Changing a minibinder against a RidA family protein

The target is a RidA family protein from Bacillaceae: MKKEILTQNAPQPTGPYSQGLEADGFIFVSGQDGVHPNGELAGDSITEQTIACLKNIEQILKKAGAGLNDIVHMTCHLADLSKDNVYAFNQVYAAYFENVDSKPARITVGSVLMETSVEITAIAYRKKE

The starting binder is: SPPSRATREEAERLGRELAKKLGFDTAEILVAISDDEDKTLFLLRLKDKRGNEKLKIIYVKKD

A model of the two together, with the target as the first chain:
Amino acid sequence: MKKEILTQNAPQPTGPYSQGLEADGFIFVSGQDGVHPNGELAGDSITEQTIACLKNIEQILKKAGAGLNDIVHMTCHLADLSKDNVYAFNQVYAAYFENVDSKPARITVGSVLMETSVEITAIAYRKKE
Amino acid sequence: SPPSRATREEAERLGRELAKKLGFDTAEILVAISDDEDKTLFLLRLKDKRGNEKLKIIYVKKD
């Protein structure tokens, strides 16, 4: 049985998709980009946008009773896959996940993104009692 | 919305303490996110005189 996840503490969906979905202990977080919950761009830099993006993911997981430690996979899309840009992204990512025991599985790819520098999907798993 | 002057000053103080604790010389605020009602997220860059850098996240309670 699918259960929709929707919080006001992350950007509202702007198209035909759910903010997140939970099924059988798996939580699927739709692609989050570098905007604040009100939809405004968090800033021009990948540093600003990555922090906002990760915070959005965390808030959606929190609504489902989950957290960063429950993430099993991250698919990271960067508009600019240059070495300098990947380095800046990874520095922020490392800081955000510093206290997570087992870091998520991850892929980072270059993608055509319209107006943002980063977009990330996440899959979490939490065994329900 | 931007953090209050007091909240930013507290983040600067905590950043200097953290830098010293971890063996760095300076701490610079790169990003502040005040979306939460009760706390502000600060992304800090710590640097030493050799050019080594480390990013750290701290949270400061809103006044």

Every structure and outcome here comes from computational prediction, not from laboratory measurement.

1. How does the Glu53Arg and Leu55Pro variant stack up against the starting binder? Far behind it in predicted binding. Binder Leu55 rests on target Gln91 and Val92, and Glu53 grazes Gln91, but the variant has no reliable placement. Proline may disrupt the binder's third strand, though the charge reversal could also matter.

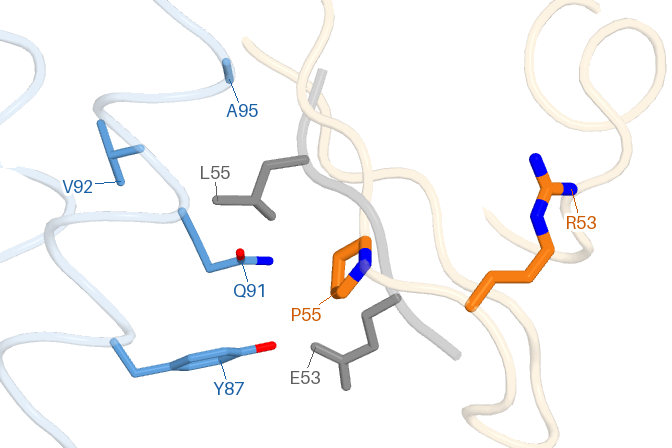
Glu53Arg and Leu55Pro laid onto the earlier pose near target Gln91 and Val92, with old side chains gray, new ones orange and target residues blue. The close-ups each come from a single predicted structure, whose polar contacts are dashed; a bond that most other predictions lack is treated as absent in the text.

2. Do Val31Tyr and Leu41Ile affect binding? They seem to: predicted binding weakens. On the first strand, Tyr31 keeps valine's contact with target Glu48, reaches Ile51 and hydrogen-bonds to the Ala42 backbone. On the second, Ile41 trades target Ile51 for Lys55 and Tyr96. Added contacts evidently need not mean a better fit.

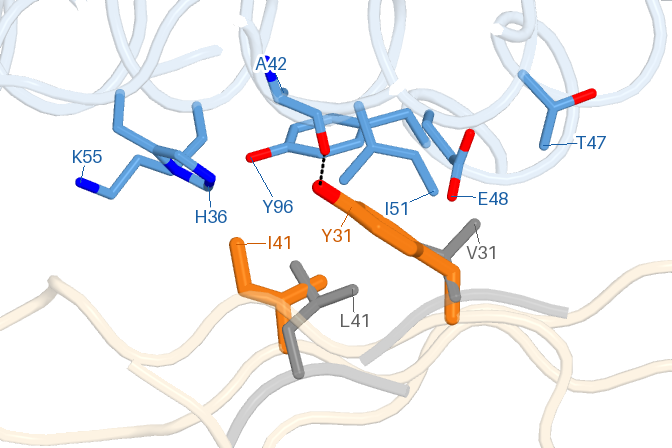
Val31Tyr and Leu41Ile with target Ala42, Glu48, Ile51, Lys55 and Tyr96.

3. Does Lys56Leu represent an improvement? No, a predicted regression. Binder Lys56 forms a salt bridge with target Glu98, whereas leucine only brushes Ala95. Binder Lys54 picks up the bridge, apparently without making up the loss.

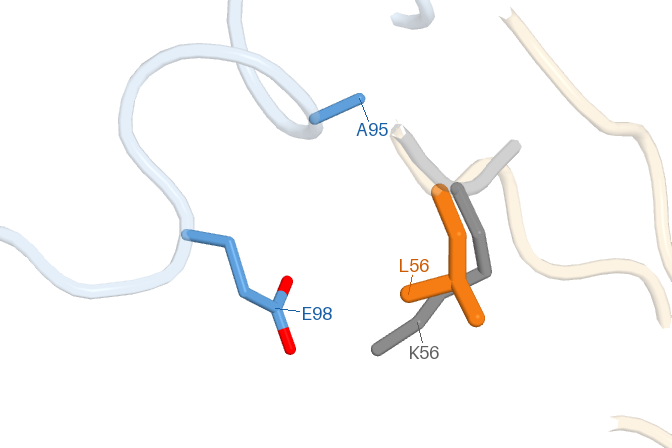
Lys56Leu with target Ala95 and Glu98.

4. Is binding better after Val31Ala and Ile33Val, or not? Better, the prediction says, and this becomes the running best. Ala31 still meets target Glu48, while Val33 keeps Ala52 and Lys55 but gives up His36 and Ile51. Binder Leu30 now reaches target Thr47, and the Asp35 backbone bonds to target Gln59. Smaller side chains may let the first strand settle against the target's helix.

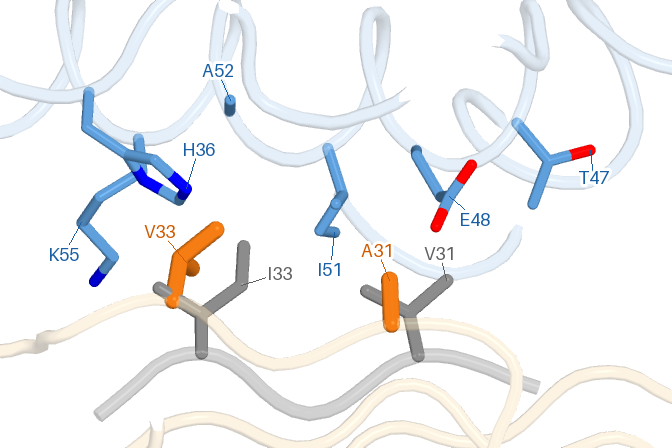
Val31Ala and Ile33Val with target Glu48, Ile51, Ala52 and Lys55.

5. What does Leu30Tyr do to binding strength? Predicted strength drops sharply. Binder Leu30 lies against target Thr47, and with tyrosine there, no trustworthy complex emerges. The rigid ring may be too bulky for this spot.

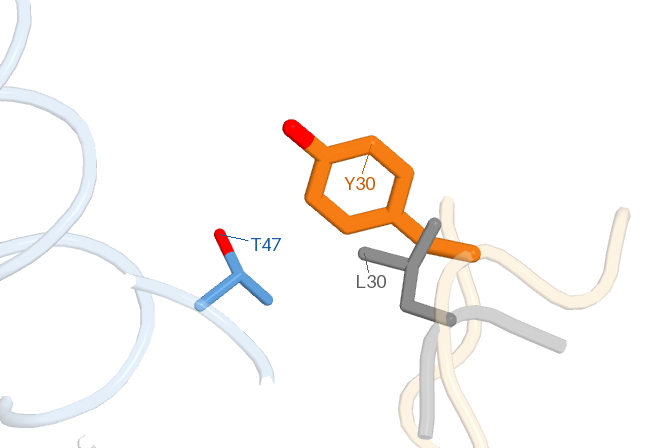
Leu30Tyr with target Thr47.

6. How does Ala31Phe stack up against the running best? Far behind it in modelled binding. The ring touches target Ile51 as well as Glu48, but binder Leu30 loses target Thr47 and Val33 loses target Ala52. A large side chain here probably props the strand away from the helix.

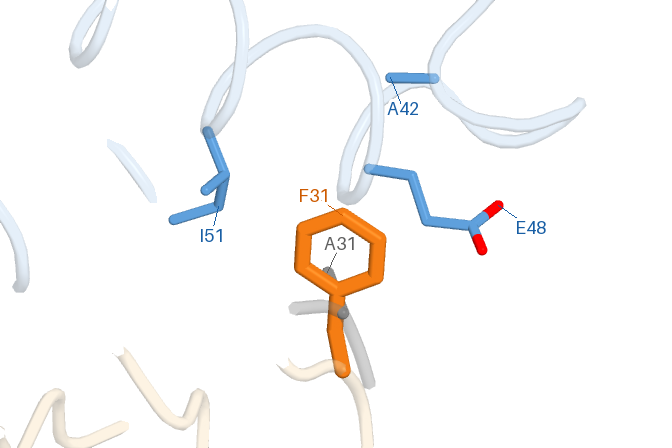
Ala31Phe with target Glu48 and Ile51.

7. Does Ala31His affect binding? It seems to: computed binding weakens greatly. Histidine meets target Glu48 as alanine does, yet the neighbouring contacts with target Thr47 and Ala52 vanish again. Polar and nonpolar rings cost the same contacts, which points to size as the problem.

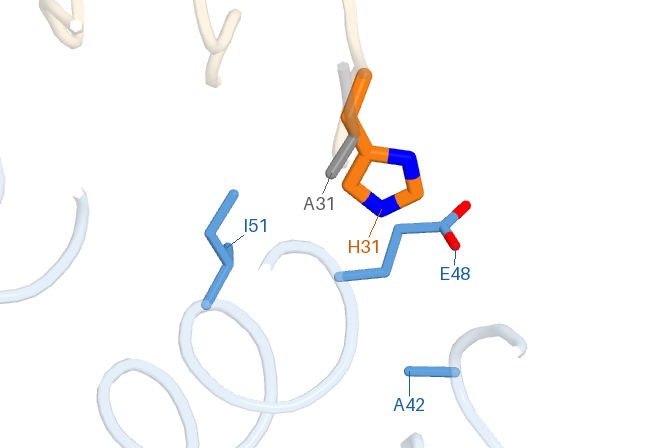
Ala31His with target Glu48 and Ile51.

8. Is Val33Ile an improvement? No, a large predicted regression. Binder Val33 sits against target Ala52 and Lys55, and restoring isoleucine leaves the binding mode uncertain. The starting binder accommodates Ile33 alongside Val31, so the room for that extra carbon may depend on how the strand sits.

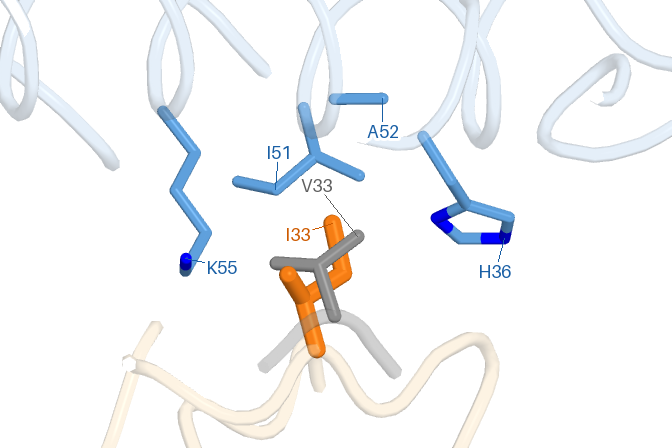
Val33Ile with target Ala52 and Lys55.

9. Is binding better after Asp38Glu and Lys47Arg, or not? It is predicted to be much worse, with no dependable placement. Neither binder residue, one in a loop and one on the second strand, holds a steady target contact beforehand, and both changes preserve charge. The contacts do not explain this result.

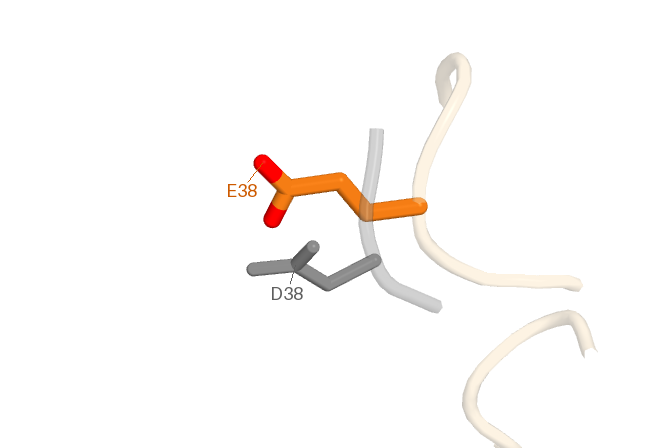
Asp38Glu, with no target residue close enough to draw.

10. What is the impact of Ala31Val and Leu55His? Predicted binding strength decreases. Val31 adds target Ile51, but the contacts with target Thr47 and Ala52 go, as they do with the rings. His55 hydrogen-bonds to target Gln91 while giving up leucine's nonpolar contact with Val92. Either change could be responsible.

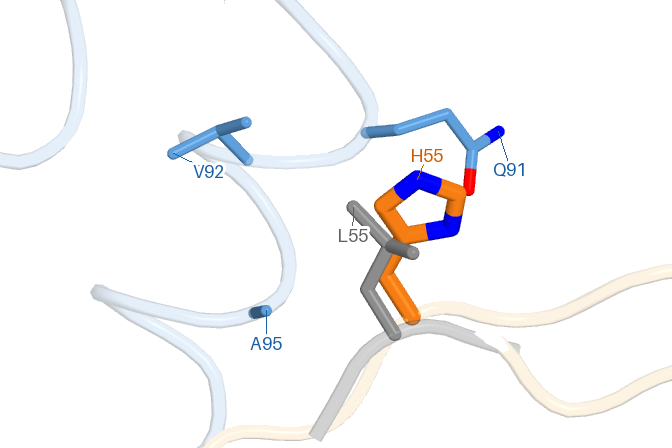
Leu55His with target Gln91 and Val92.

11. Where do Val33Ala and Ile57Val leave the binder? Far behind the running best in expected binding. Ala33 keeps target Lys55 but loses Ala52. On the third strand, Val57 keeps target Ala95 and Tyr96 but no longer reaches Ile51. Trimming both probably leaves nonpolar surface poorly filled.

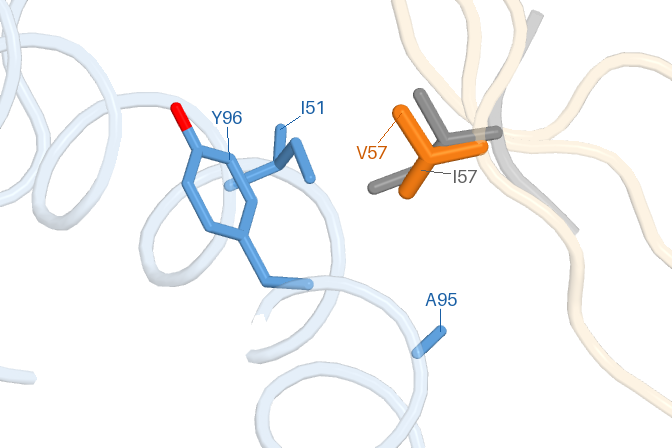
Ile57Val with target Ile51, Ala95 and Tyr96.

12. Do Glu17Ala and Lys39Arg affect binding? They seem to: predicted binding improves, and both carry forward into the running best. Position 17, in the binder's helix, and position 39, on its second strand, make no steady target contact before or after. Binder Val33 gains target His36, but the contacts offer no clear explanation.

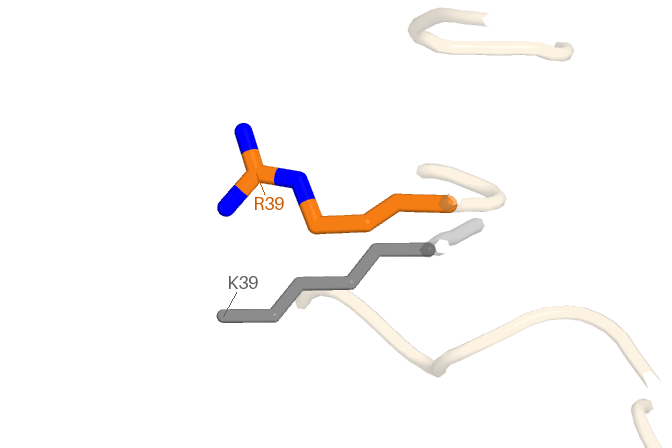
Lys39Arg, with no target residue close enough to draw.

13. Do Asp35His and Leu55Ser amount to an improvement? No, a steep predicted regression. His35 lies against target Lys55 and bonds to it through the backbone, replacing aspartate's hydrogen bonds to Gln59. Ser55 bonds to the target's Gln91 backbone but loses Val92. The binder shifts, pulling Leu30 and Ala31 off target Thr47 and Glu48. As in step 10, a polar residue at binder position 55 may be a poor trade, though it is never changed alone.

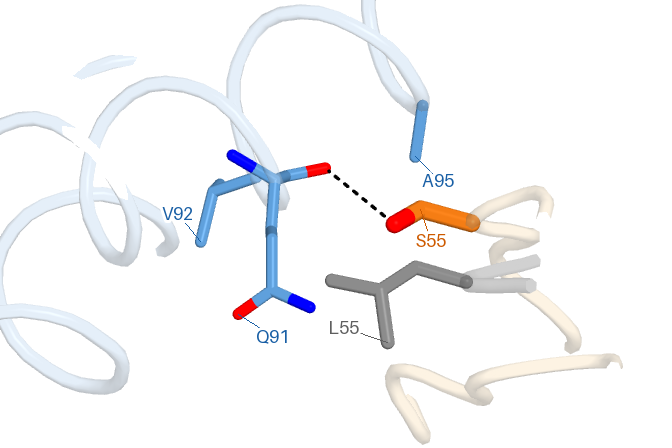
Leu55Ser with target Gln91 and Val92.

14. Is binding better after Asp35Tyr, or not? Better in the model, making this the running best. Binder Asp35 holds a negative charge close to target Glu58. Tyrosine instead hydrogen-bonds to Glu58, rests against it and target Lys55, and keeps the backbone bond to Gln59. Replacing repulsion with a snug contact likely outweighs losing binder Val33's contact with target His36 and Asp36's salt bridge with target Lys62.

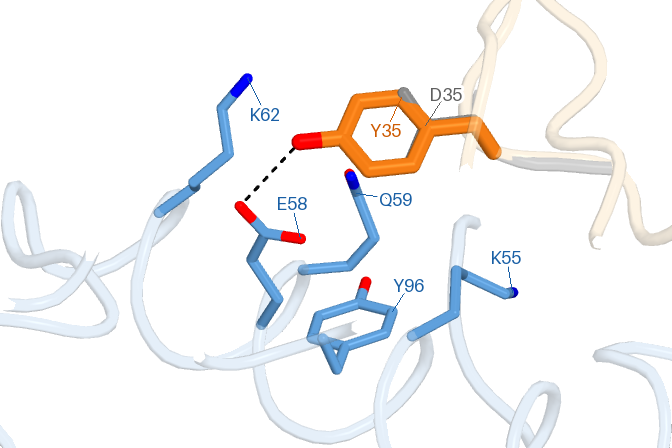
Asp35Tyr with target Lys55, Glu58 and Gln59.

15. What does Ser34Asp do to binding strength? Predicted strength is essentially unaffected, and the running best keeps serine. Both residues hydrogen-bond to target Lys55 through a backbone contact, which probably explains why the side chain matters little.

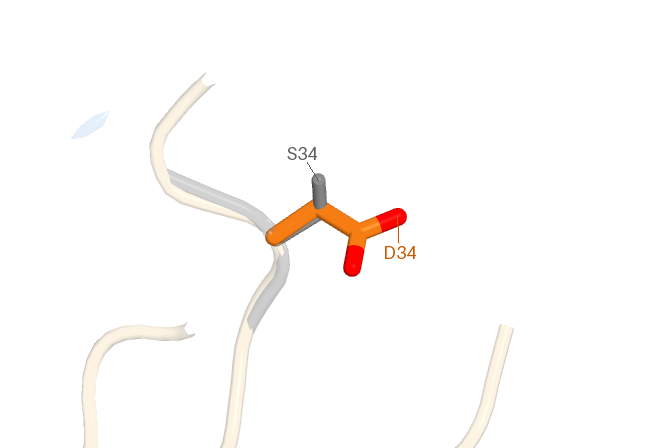
Ser34Asp, with no target residue close enough to draw.

16. How does the Lys54Arg and Lys56Glu variant compare with the running best? It falls far behind in predicted binding. Both binder lysines form salt bridges with target Glu98, and the variant finds no convincing placement. Arginine keeps the positive charge, so repulsion between Glu56 and target Glu98 is the likelier cause, in line with step 3, though the changes are not separated.

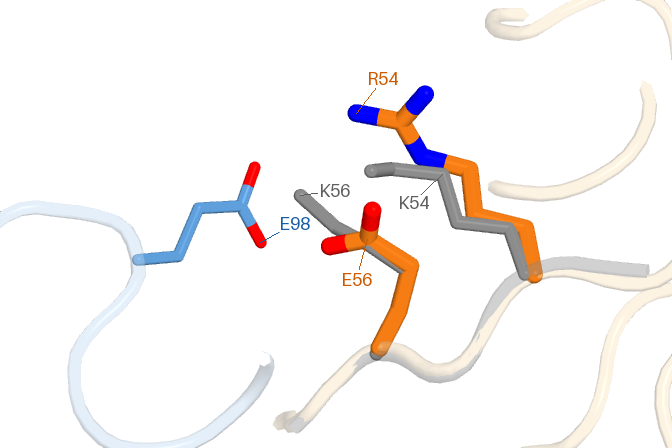
Lys54Arg and Lys56Glu laid onto the earlier pose beside target Glu98.

17. Does Tyr35Phe affect binding? It seems to: predicted binding weakens. Phenylalanine keeps the contacts with target Lys55, Glu58 and Gln59, but lacks the hydroxyl that hydrogen-bonds to Glu58. Binder Ile57 also loses target Ala95. This suggests that tyrosine contributes through its hydroxyl, beyond any packing by its ring.

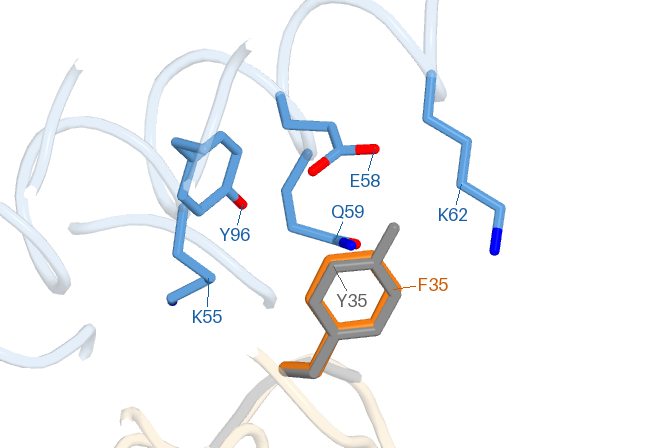
Tyr35Phe with target Lys55, Glu58 and Gln59.

The best design overall is the one from step 14, carrying Glu17Ala, Val31Ala, Ile33Val, Asp35Tyr and Lys39Arg. It has a confidently modelled interface and is predicted to bind far better than the start.

Its sequence is: SPPSRATREEAERLGRALAKKLGFDTAEILAAVSYDEDRTLFLLRLKDKRGNEKLKIIYVKKD

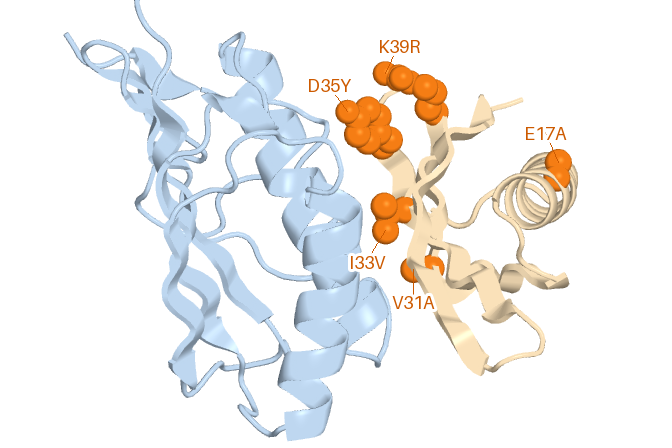
The final complex, with the target pale blue, the binder pale orange and side chains that differ from the start as orange spheres.

The predictions favor a binder whose first strand fits closely along the target's helix: Leu30 on target Thr47, a small Ala31 against Glu48, and a medium-sized Val33 on Ala52 and Lys55. At binder position 35 they favor tyrosine, which can both lie against target Glu58 and hydrogen-bond to it. Position 34 accepts serine or aspartate.

The favored design also covers target Ile51, Val92, Ala95 and Tyr96 with the binder's nonpolar Leu41, Leu43, Leu55 and Ile57, while Lys54 and Lys56 offer positive charge to target Glu98. The predictions argue against rings at binder positions 30 and 31, isoleucine at 33 alongside Ala31, and removing the positive charge at 56. Less certainly, since these changes come in pairs, they discourage proline or polar residues at 55 and shortening 33 and 57 together.